# Reading a Nanobody Interface One Mutation at a Time

The target is the Hypervirulence associated protein TUDOR domain-containing protein from Agaricomycetes, and the sequence shown may be one domain of it.

Target sequence: MSSSHVKDKHSEPIRVGDTVASKARGGRQYGEVTDIVTTKEEAEEAGAKNPPKVLYEDQHGHLVSHNPGTVVHGEDPTK

The site considered here joins strand residues (G17, E32 to V37, L55, E57, G61 to L63) to a short helical stretch containing E42, E44, E45 and A46, with R15 and V16 in a nearby loop. It mixes acidic side chains with greasy ones. The binder is a nanobody, which meets its target mainly through three loops, CDR1 to CDR3. Residues are numbered sequentially along each chain, not by an antibody scheme.

Starting binder: QVQLVETGGGLVQPGGSLRLSCTASGFDGDIVLSTWYRQAPGKQRELVAVIFSRRGRTNYTDSVRGRFTISRDNTKNMVYLQMNSLKPEDTAVYYCNVDFGTSWGQGTQVTVSS

Backbone model:
Amino acid sequence: MSSSHVKDKHSEPIRVGDTVASKARGGRQYGEVTDIVTTKEEAEEAGAKNPPKVLYEDQHGHLVSHNPGTVVHGEDPTK
Amino acid sequence: QVQLVETGGGLVQPGGSLRLSCTASGFDGDIVLSTWYRQAPGKQRELVAVIFSRRGRTNYTDSVRGRFTISRDNTKNMVYLQMNSLKPEDTAVYYCNVDFGTSWGQGTQVTVSS
């Protein structure tokens, strides 16, 4: 019924539709959050491993997943 | 080449309902997920809903959760958005996409006005 929000690196709540960014091999990945999974059942439904995870489409069109504490809001993961 | 065609938009009073349809063609391979976006005048296109093909998991932005339902017909590569309890702030051009592709359809206009 109700869902818990996970928080980004700066303890800001992450919601579906937010723009987030993380560091990645070869640069950065950023995009709009499509899903947030906090249980193993949710992760399996979304194709992610080791919840909690934030899933988003990166700027190259790939679905990526990252630990919530490793992302920041916005497109610049160094902020 | 991927082609996306959105239909079902229209003019509706607040509290009304519309059902949008999206036909995806020209896609090579299985679709992993499908999305609906919307873009109001003067705003950036924003995510509305997502459905994952494998197990049908869905998600929504908070502004539409509980009012909109995304669904998919796996046999026809059709994606739908059932929009209930429409509000003036839902007024926008609605677009679908598959697997975050770079091809976009023309969209379908939804106008909610009393």

All structures and outcomes described here were computed, not measured at the bench. Each candidate was compared with the current lead, the best design up to that point.

1. The first candidate carried two binder mutations, R57→D in CDR2 and F100→N in CDR3. The starting design had no reliably modelled pose, so the old contacts of both residues were unknown. The pair was predicted to diminish binding, and the starting design stayed the current lead. The candidate had no dependable pose either, so contacts cannot explain the result. Charge offers a tentative reason: aspartate suits an acidic site less well than arginine.

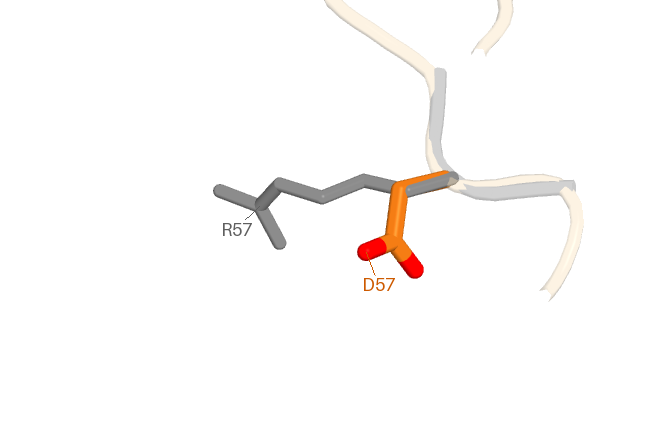
R57→D, with the old side chain in gray and the new one in orange; no target residue, which would be blue, lies close enough to be drawn. Throughout, dashed lines are the polar contacts of just the one model drawn; the text counts only contacts that most of the models share.

2. The next candidate combined F52→Y in CDR2 with D99→I in CDR3, again from a lead whose contacts could not be read. Predicted affinity increased by a large margin, and the candidate became the current lead. A confident pose now appeared: Y52 hydrogen-bonded to target D35 and lay against D35 and A46, while I99 rested on E57 and L63. Isoleucine probably suits the space beside L63 better than an aspartate, which would also sit near the like-charged E57. The two contributions cannot be separated.

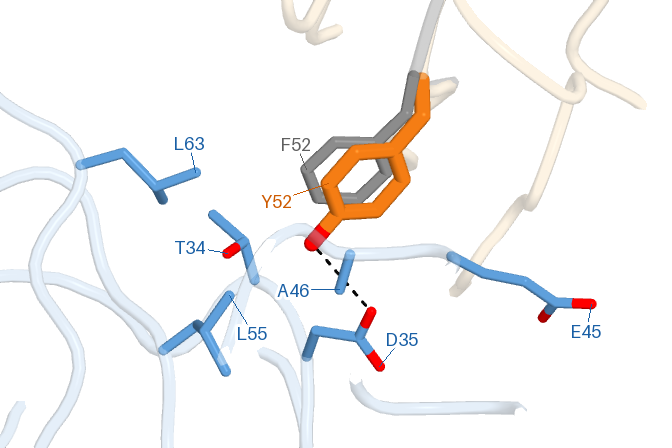
F52→Y near target residues T34, D35, E45, A46, L55 and L63.

3. L33→Y in CDR1 was paired with I99→D in CDR3. In the lead, L33 touched target T34 and I99 covered E57 and L63. The pair was predicted to bind more weakly, and the lead was kept. Y33 gained a hydrogen bond to E57 and contact with L63, but D99 made only slight contact with E57 and G61. Negative charge beside E57 may have been unfavorable, though the mutations were not tested apart.

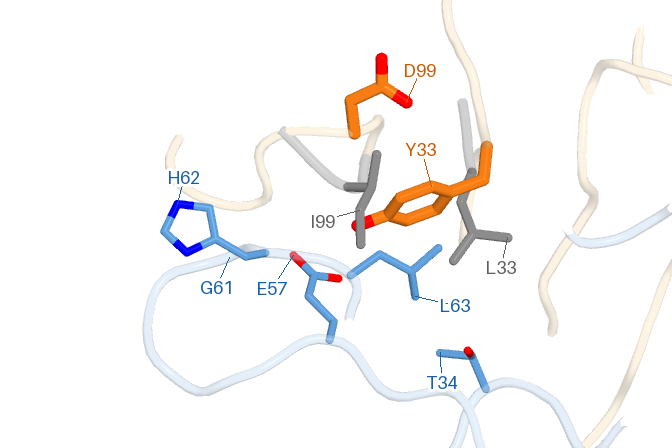
L33→Y and I99→D near target residues T34, E57, G61, H62 and L63.

4. This candidate joined D30→E in CDR1 to R54→P in CDR2. D30 had no lasting contact with the target, and R54 only brushed E44. Predicted affinity was higher, and both mutations were carried into the current lead. Neither new residue held a steady contact. Nearby, Y52 exchanged its hydrogen bond to D35 for one to T34 and reached L55, while R57 reached A46. Since most of these shifts also accompanied the weaker candidate in paragraph 3, the contacts do not clearly explain the gain.

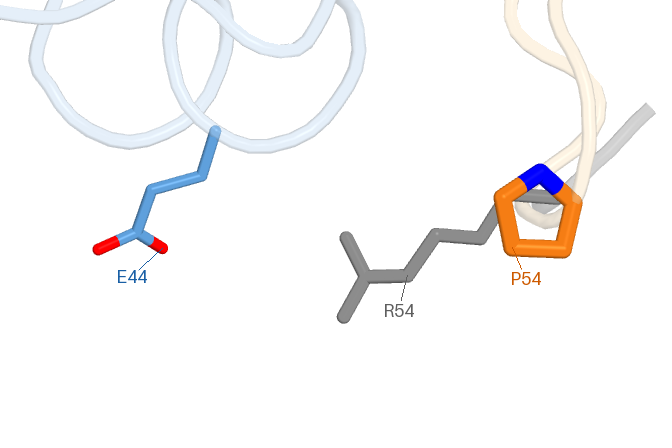
R54→P near target residue E44.

5. R57→G was made alone in CDR2. R57 had been lying against target D35, E42, E45 and A46, with salt bridges to D35 and E45. The result was a large predicted loss, and the lead did not change. The model no longer offered a trustworthy pose. Glycine has neither the charge to pair with these acids nor a side chain to cover A46, which likely accounts for the drop.

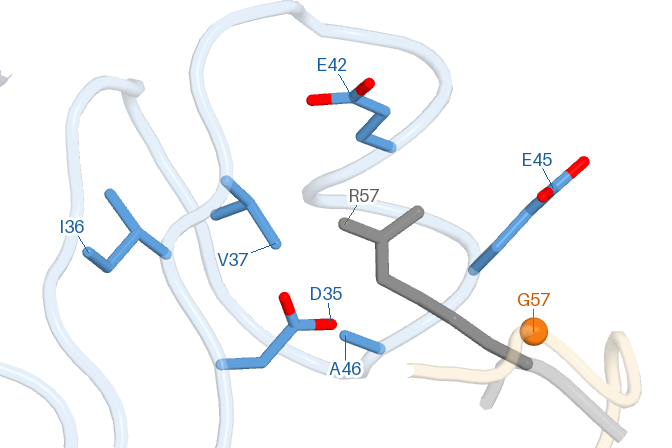
R57→G near target residues D35, I36, V37, E42, E45 and A46.

6. F100→G, in CDR3, replaced a large aromatic residue that had rested on target G61. The mutation was predicted to boost binding, and G100 entered the current lead. The backbone of G100 now hydrogen-bonded to E57 and, backbone to backbone, with G61; elsewhere, R55 formed a salt bridge with E44. The likely reason is size: without a side chain, the loop can come close to G61.

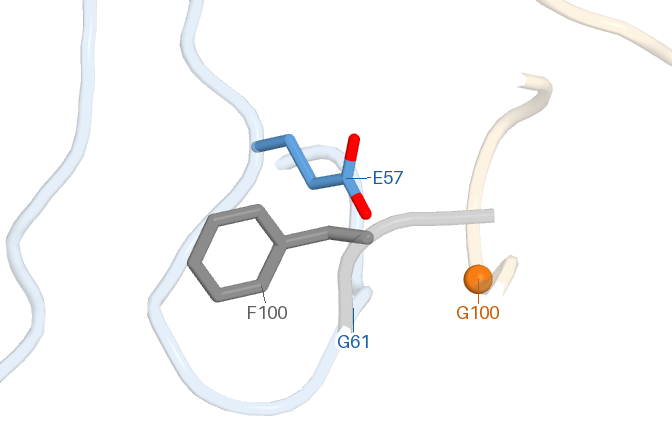
F100→G near target residues E57 and G61, with the old binder laid onto the new pose.

7. Y52→K changed a central CDR2 residue. Y52 hydrogen-bonded to target T34 and covered D35, A46, L55 and L63. Predicted affinity fell sharply, the lead stood, and no confident pose remained. Lysine could in principle attract the nearby acids, but it lacks the aromatic ring that covered A46, L55 and L63, a plausible cause of the loss.

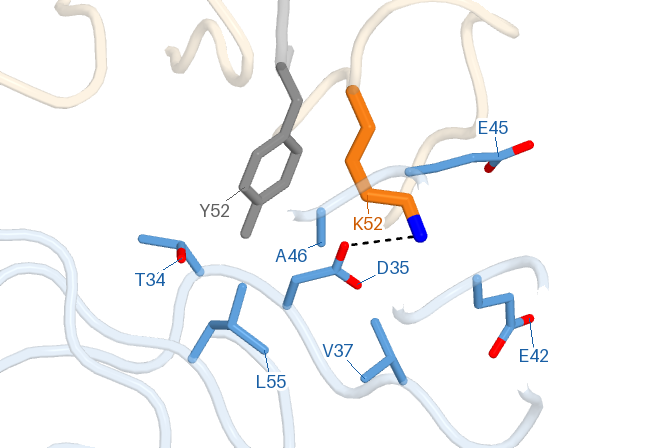
Y52→K near target residues T34, D35, V37, E42, E45, A46 and L55.

8. G100→H put a ring where the lead had only backbone, hydrogen-bonded to target E57 and G61. The candidate was predicted to bind more weakly, so glycine was retained. H100 made only fleeting contact with E57 and G61, both backbone hydrogen bonds vanished, and so did the R55 salt bridge with E44. The added bulk probably kept the loop from its former close approach.

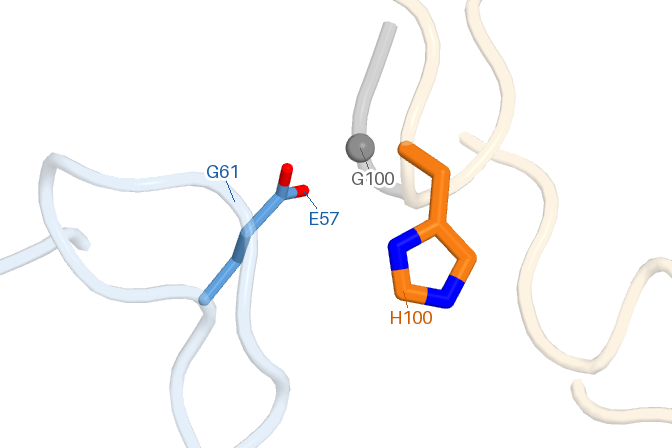
G100→H near target residues E57 and G61.

9. L33→A in CDR1 was combined with R55→K in CDR2. L33 touched target T34; R55 formed a salt bridge with E44 and lay against E45. Predicted affinity was essentially unchanged, and the lead was not replaced. A33 had no stable contact, while K55 preserved the salt bridge. Binder L47 lost its contact with E32, and Y52 its contact with L55. Lysine's retained positive charge may explain why position 55 tolerated the change, although compensating effects cannot be excluded.

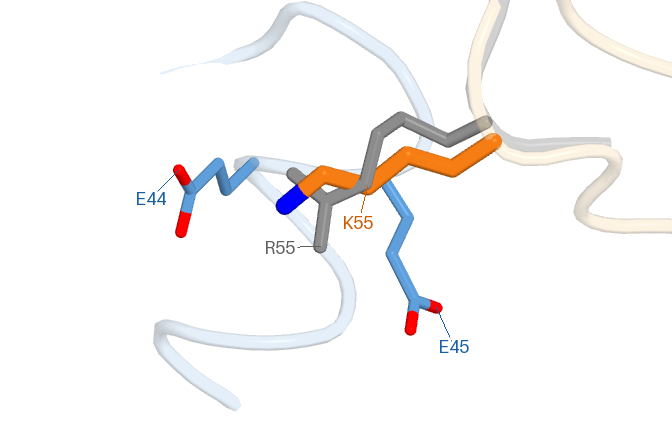
R55→K near target residues E44 and E45.

10. Two CDR2 mutations came together, Y52→W and R57→G. They replaced the tyrosine spanning target T34, D35, A46, L55 and L63 and the arginine paired with D35 and E45. The outcome was a steep predicted loss, leaving the lead in place, and no reliable pose emerged. R57→G alone had already caused a large drop in an earlier lead, so losing that charge could suffice. The effect of tryptophan at 52 stays unresolved.

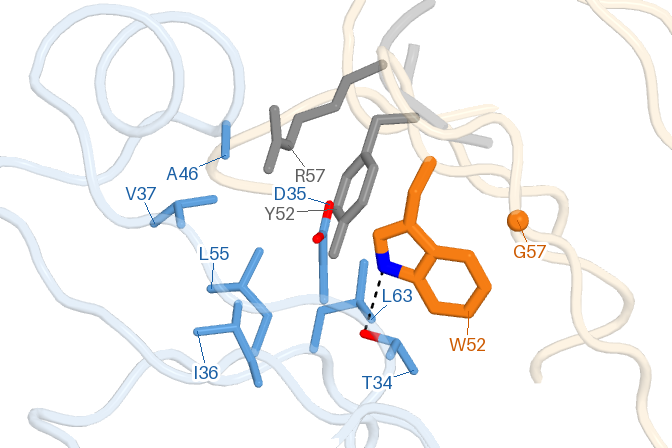
Y52→W and R57→G near target residues T34, D35, I36, V37, A46, L55 and L63.

11. In CDR3, I99→G was joined to G100→Y. I99 had covered target E57 and L63, and the backbone of G100 had hydrogen-bonded to E57 and G61. Predicted affinity decreased greatly, and the lead remained. G99 scarcely met E57, Y100 found no lasting contact, and R55 lost its salt bridge with E44. The pair removed a greasy side chain and added a bulky one, and either change could be at fault.

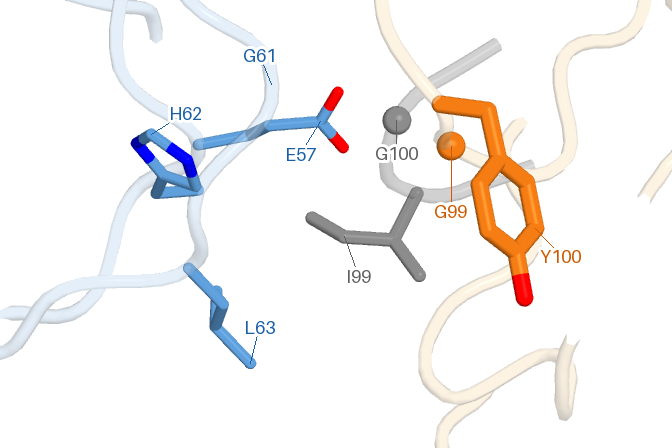
I99→G and G100→Y near target residues E57, G61, H62 and L63.

12. G100→Y was then examined by itself, against the same backbone hydrogen bonds to target E57 and G61. It was predicted to diminish binding severely, and G100 was kept. Y100 lay against G61, but the backbone bonds were gone, as were the R55 salt bridge with E44 and the contact of I99 with L63. Tyrosine's size is the likely problem. This mutation alone can thus produce a large loss, though I99→G may have added to the previous one.

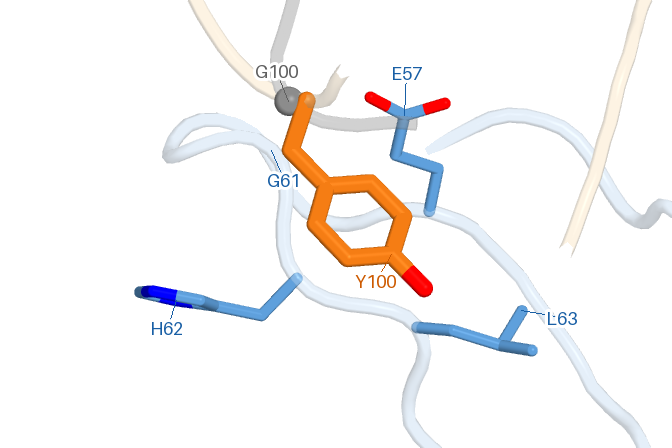
G100→Y near target residues E57, G61, H62 and L63.

13. Y52→N accompanied R57→K in CDR2. The old tyrosine covered target D35, A46, L55 and L63 and hydrogen-bonded to T34; the old arginine bridged D35 and E45. The candidate had a predicted loss, and the lead held. N52 just grazed E45 and A46, while K57 kept its salt bridge with D35 but not the one with E45. N59 gained contact with D35 and a hydrogen bond to the backbone of T34, while R55 lost E44 and G100 lost G61. Asparagine is probably too small and polar to replace the aromatic ring, but the two effects were not isolated.

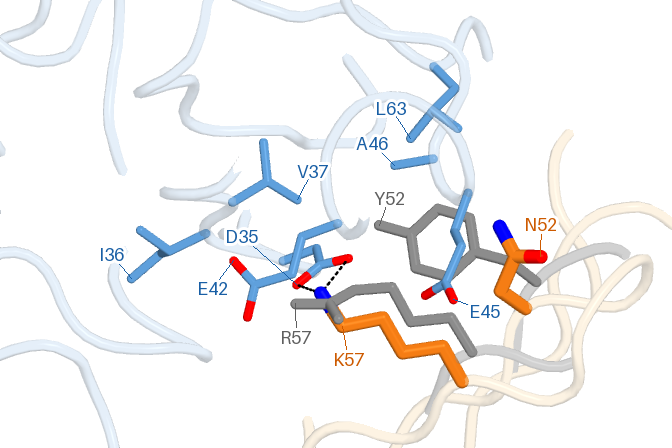
Y52→N and R57→K near target residues D35, I36, V37, E42, E45, A46 and L63.

14. L33→Y in CDR1 was tested with R57→G in CDR2. L33 touched target T34, and R57 held D35 and E45 through salt bridges. Predicted affinity was far lower, the lead stayed put, and the pose was again unreliable. Removing the positive charge at 57 is a sufficient explanation in light of the earlier single mutation; what Y33 contributed cannot be judged.

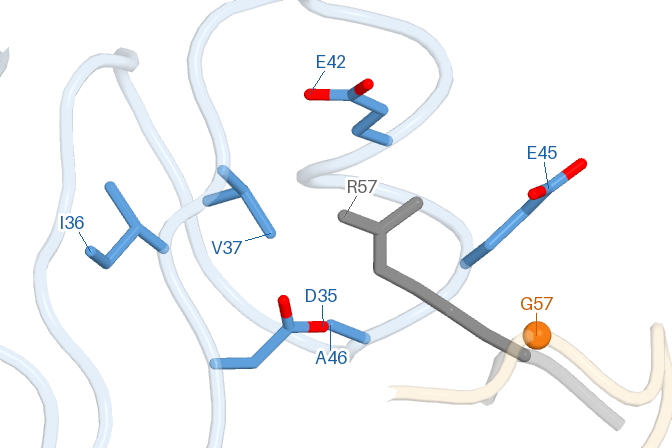
R57→G near target residues D35, I36, V37, E42, E45 and A46.

15. Y52→F in CDR2 was paired with G101→R in CDR3. Y52 had its hydrogen bond to target T34 and its broad greasy contacts; G101 had no steady contact. The pair was predicted to bind more weakly and was not adopted. F52 still covered D35, A46 and L55 but lost the hydrogen bond and L63. R101 touched nothing consistently, and the R55 salt bridge with E44 disappeared. Loss of tyrosine's polar hydroxyl may have contributed, but R101 cannot be cleared.

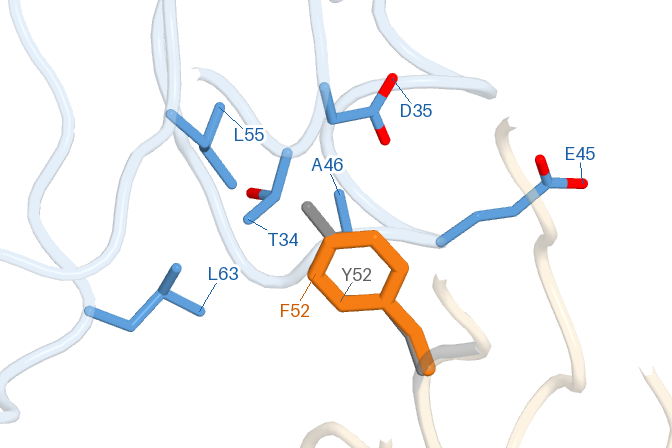
Y52→F near target residues T34, D35, E45, A46, L55 and L63.

16. L33→Y returned, now with N59→G in CDR2. L33 touched target T34; N59 lay on V16 and hydrogen-bonded to D35. A large predicted loss followed, with no change of lead. Y33 kept T34 and gained contact and a hydrogen bond with E57, and R57 gained a hydrogen bond to the backbone of I36. G59, however, hardly met T34, L47 lost E32, and G100 lost its bond with G61. Glycine's missing polar side chain is a reasonable suspect, not an isolated cause.

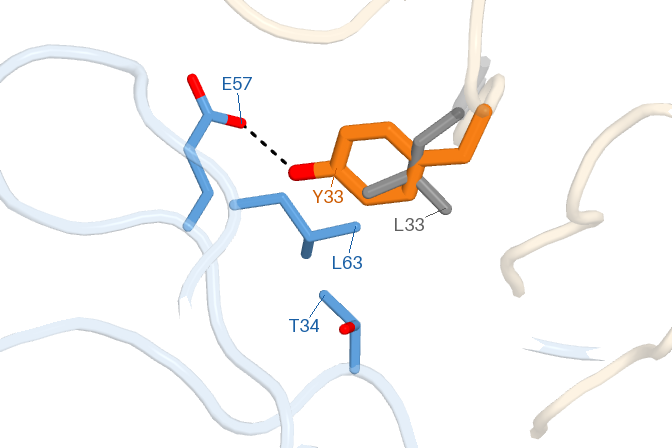
L33→Y near target residues T34, E57 and L63.

17. G56→D in CDR2 was combined with G100→D in CDR3. G56 had no stable contact, while the backbone of G100 hydrogen-bonded to target E57 and G61. The pair was predicted to diminish binding, and the lead was unchanged. D56 still made no steady contact, D100 had only a weak touch on G61, and binder Y37 gained a hydrogen bond to E57. A negative side chain near E57 is a likely handicap, though the share due to D56 is unknown.

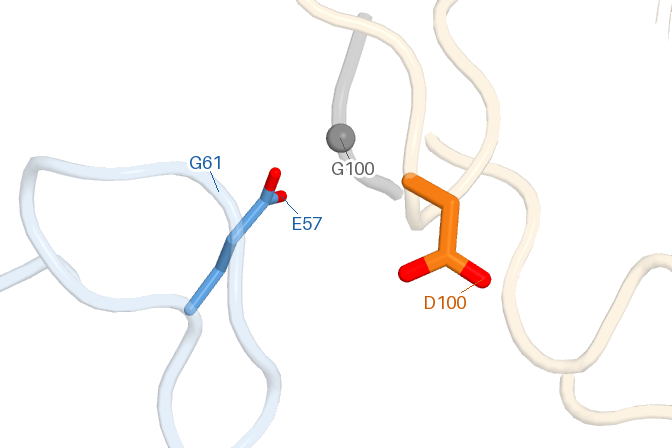
G100→D near target residues E57 and G61.

The overall best was the candidate from paragraph 6, which carried D30→E, F52→Y, R54→P, D99→I and F100→G. Its predicted affinity was far higher than that of the starting design, with a confident modelled interface; whether it truly binds is unknown.

Final binder: QVQLVETGGGLVQPGGSLRLSCTASGFDGEIVLSTWYRQAPGKQRELVAVIYSPRGRTNYTDSVRGRFTISRDNTKNMVYLQMNSLKPEDTAVYYCNVIGGTSWGQGTQVTVSS

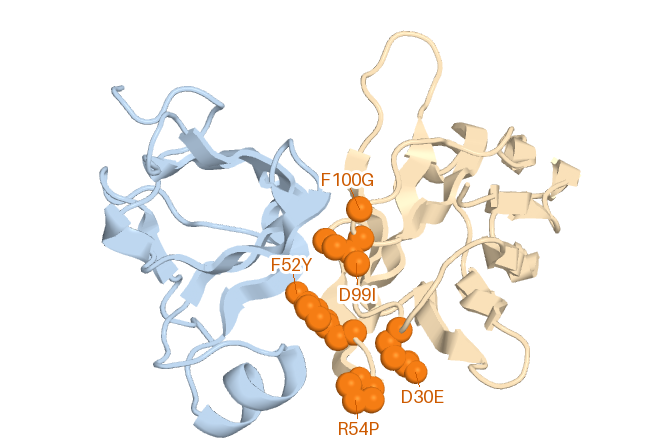
The whole final complex, with the target pale blue, the binder pale orange and the side chains that differ from the start shown as orange spheres.

What does this target want from a binder? The predictions favor a positive charge facing its acids. Arginine at 57 mattered most clearly, since glycine alone was costly; lysine kept only part of its contacts, in a weaker candidate that also changed 52. At 55, lysine appeared to serve as well as arginine in pairing with E44. Position 52 favors tyrosine, an aromatic with a polar group, near T34, A46, L55 and L63. Lysine failed there alone, while tryptophan, asparagine and phenylalanine were tested only in company.

At 100, glycine is favored: phenylalanine, histidine and tyrosine each did worse in direct comparison, and aspartate did worse alongside G56→D. Isoleucine at 99 suits E57 and L63, although every test there involved a second mutation. Leucine at 33 and asparagine at 59 make useful-looking contacts, but their separate value is unsettled. E30 and P54 are supported only as a pair, without a clear contact reason. The predictions therefore advise against removing the charge at 57, losing the aromatic at 52, adding bulk at 100, or placing acidic side chains near E57.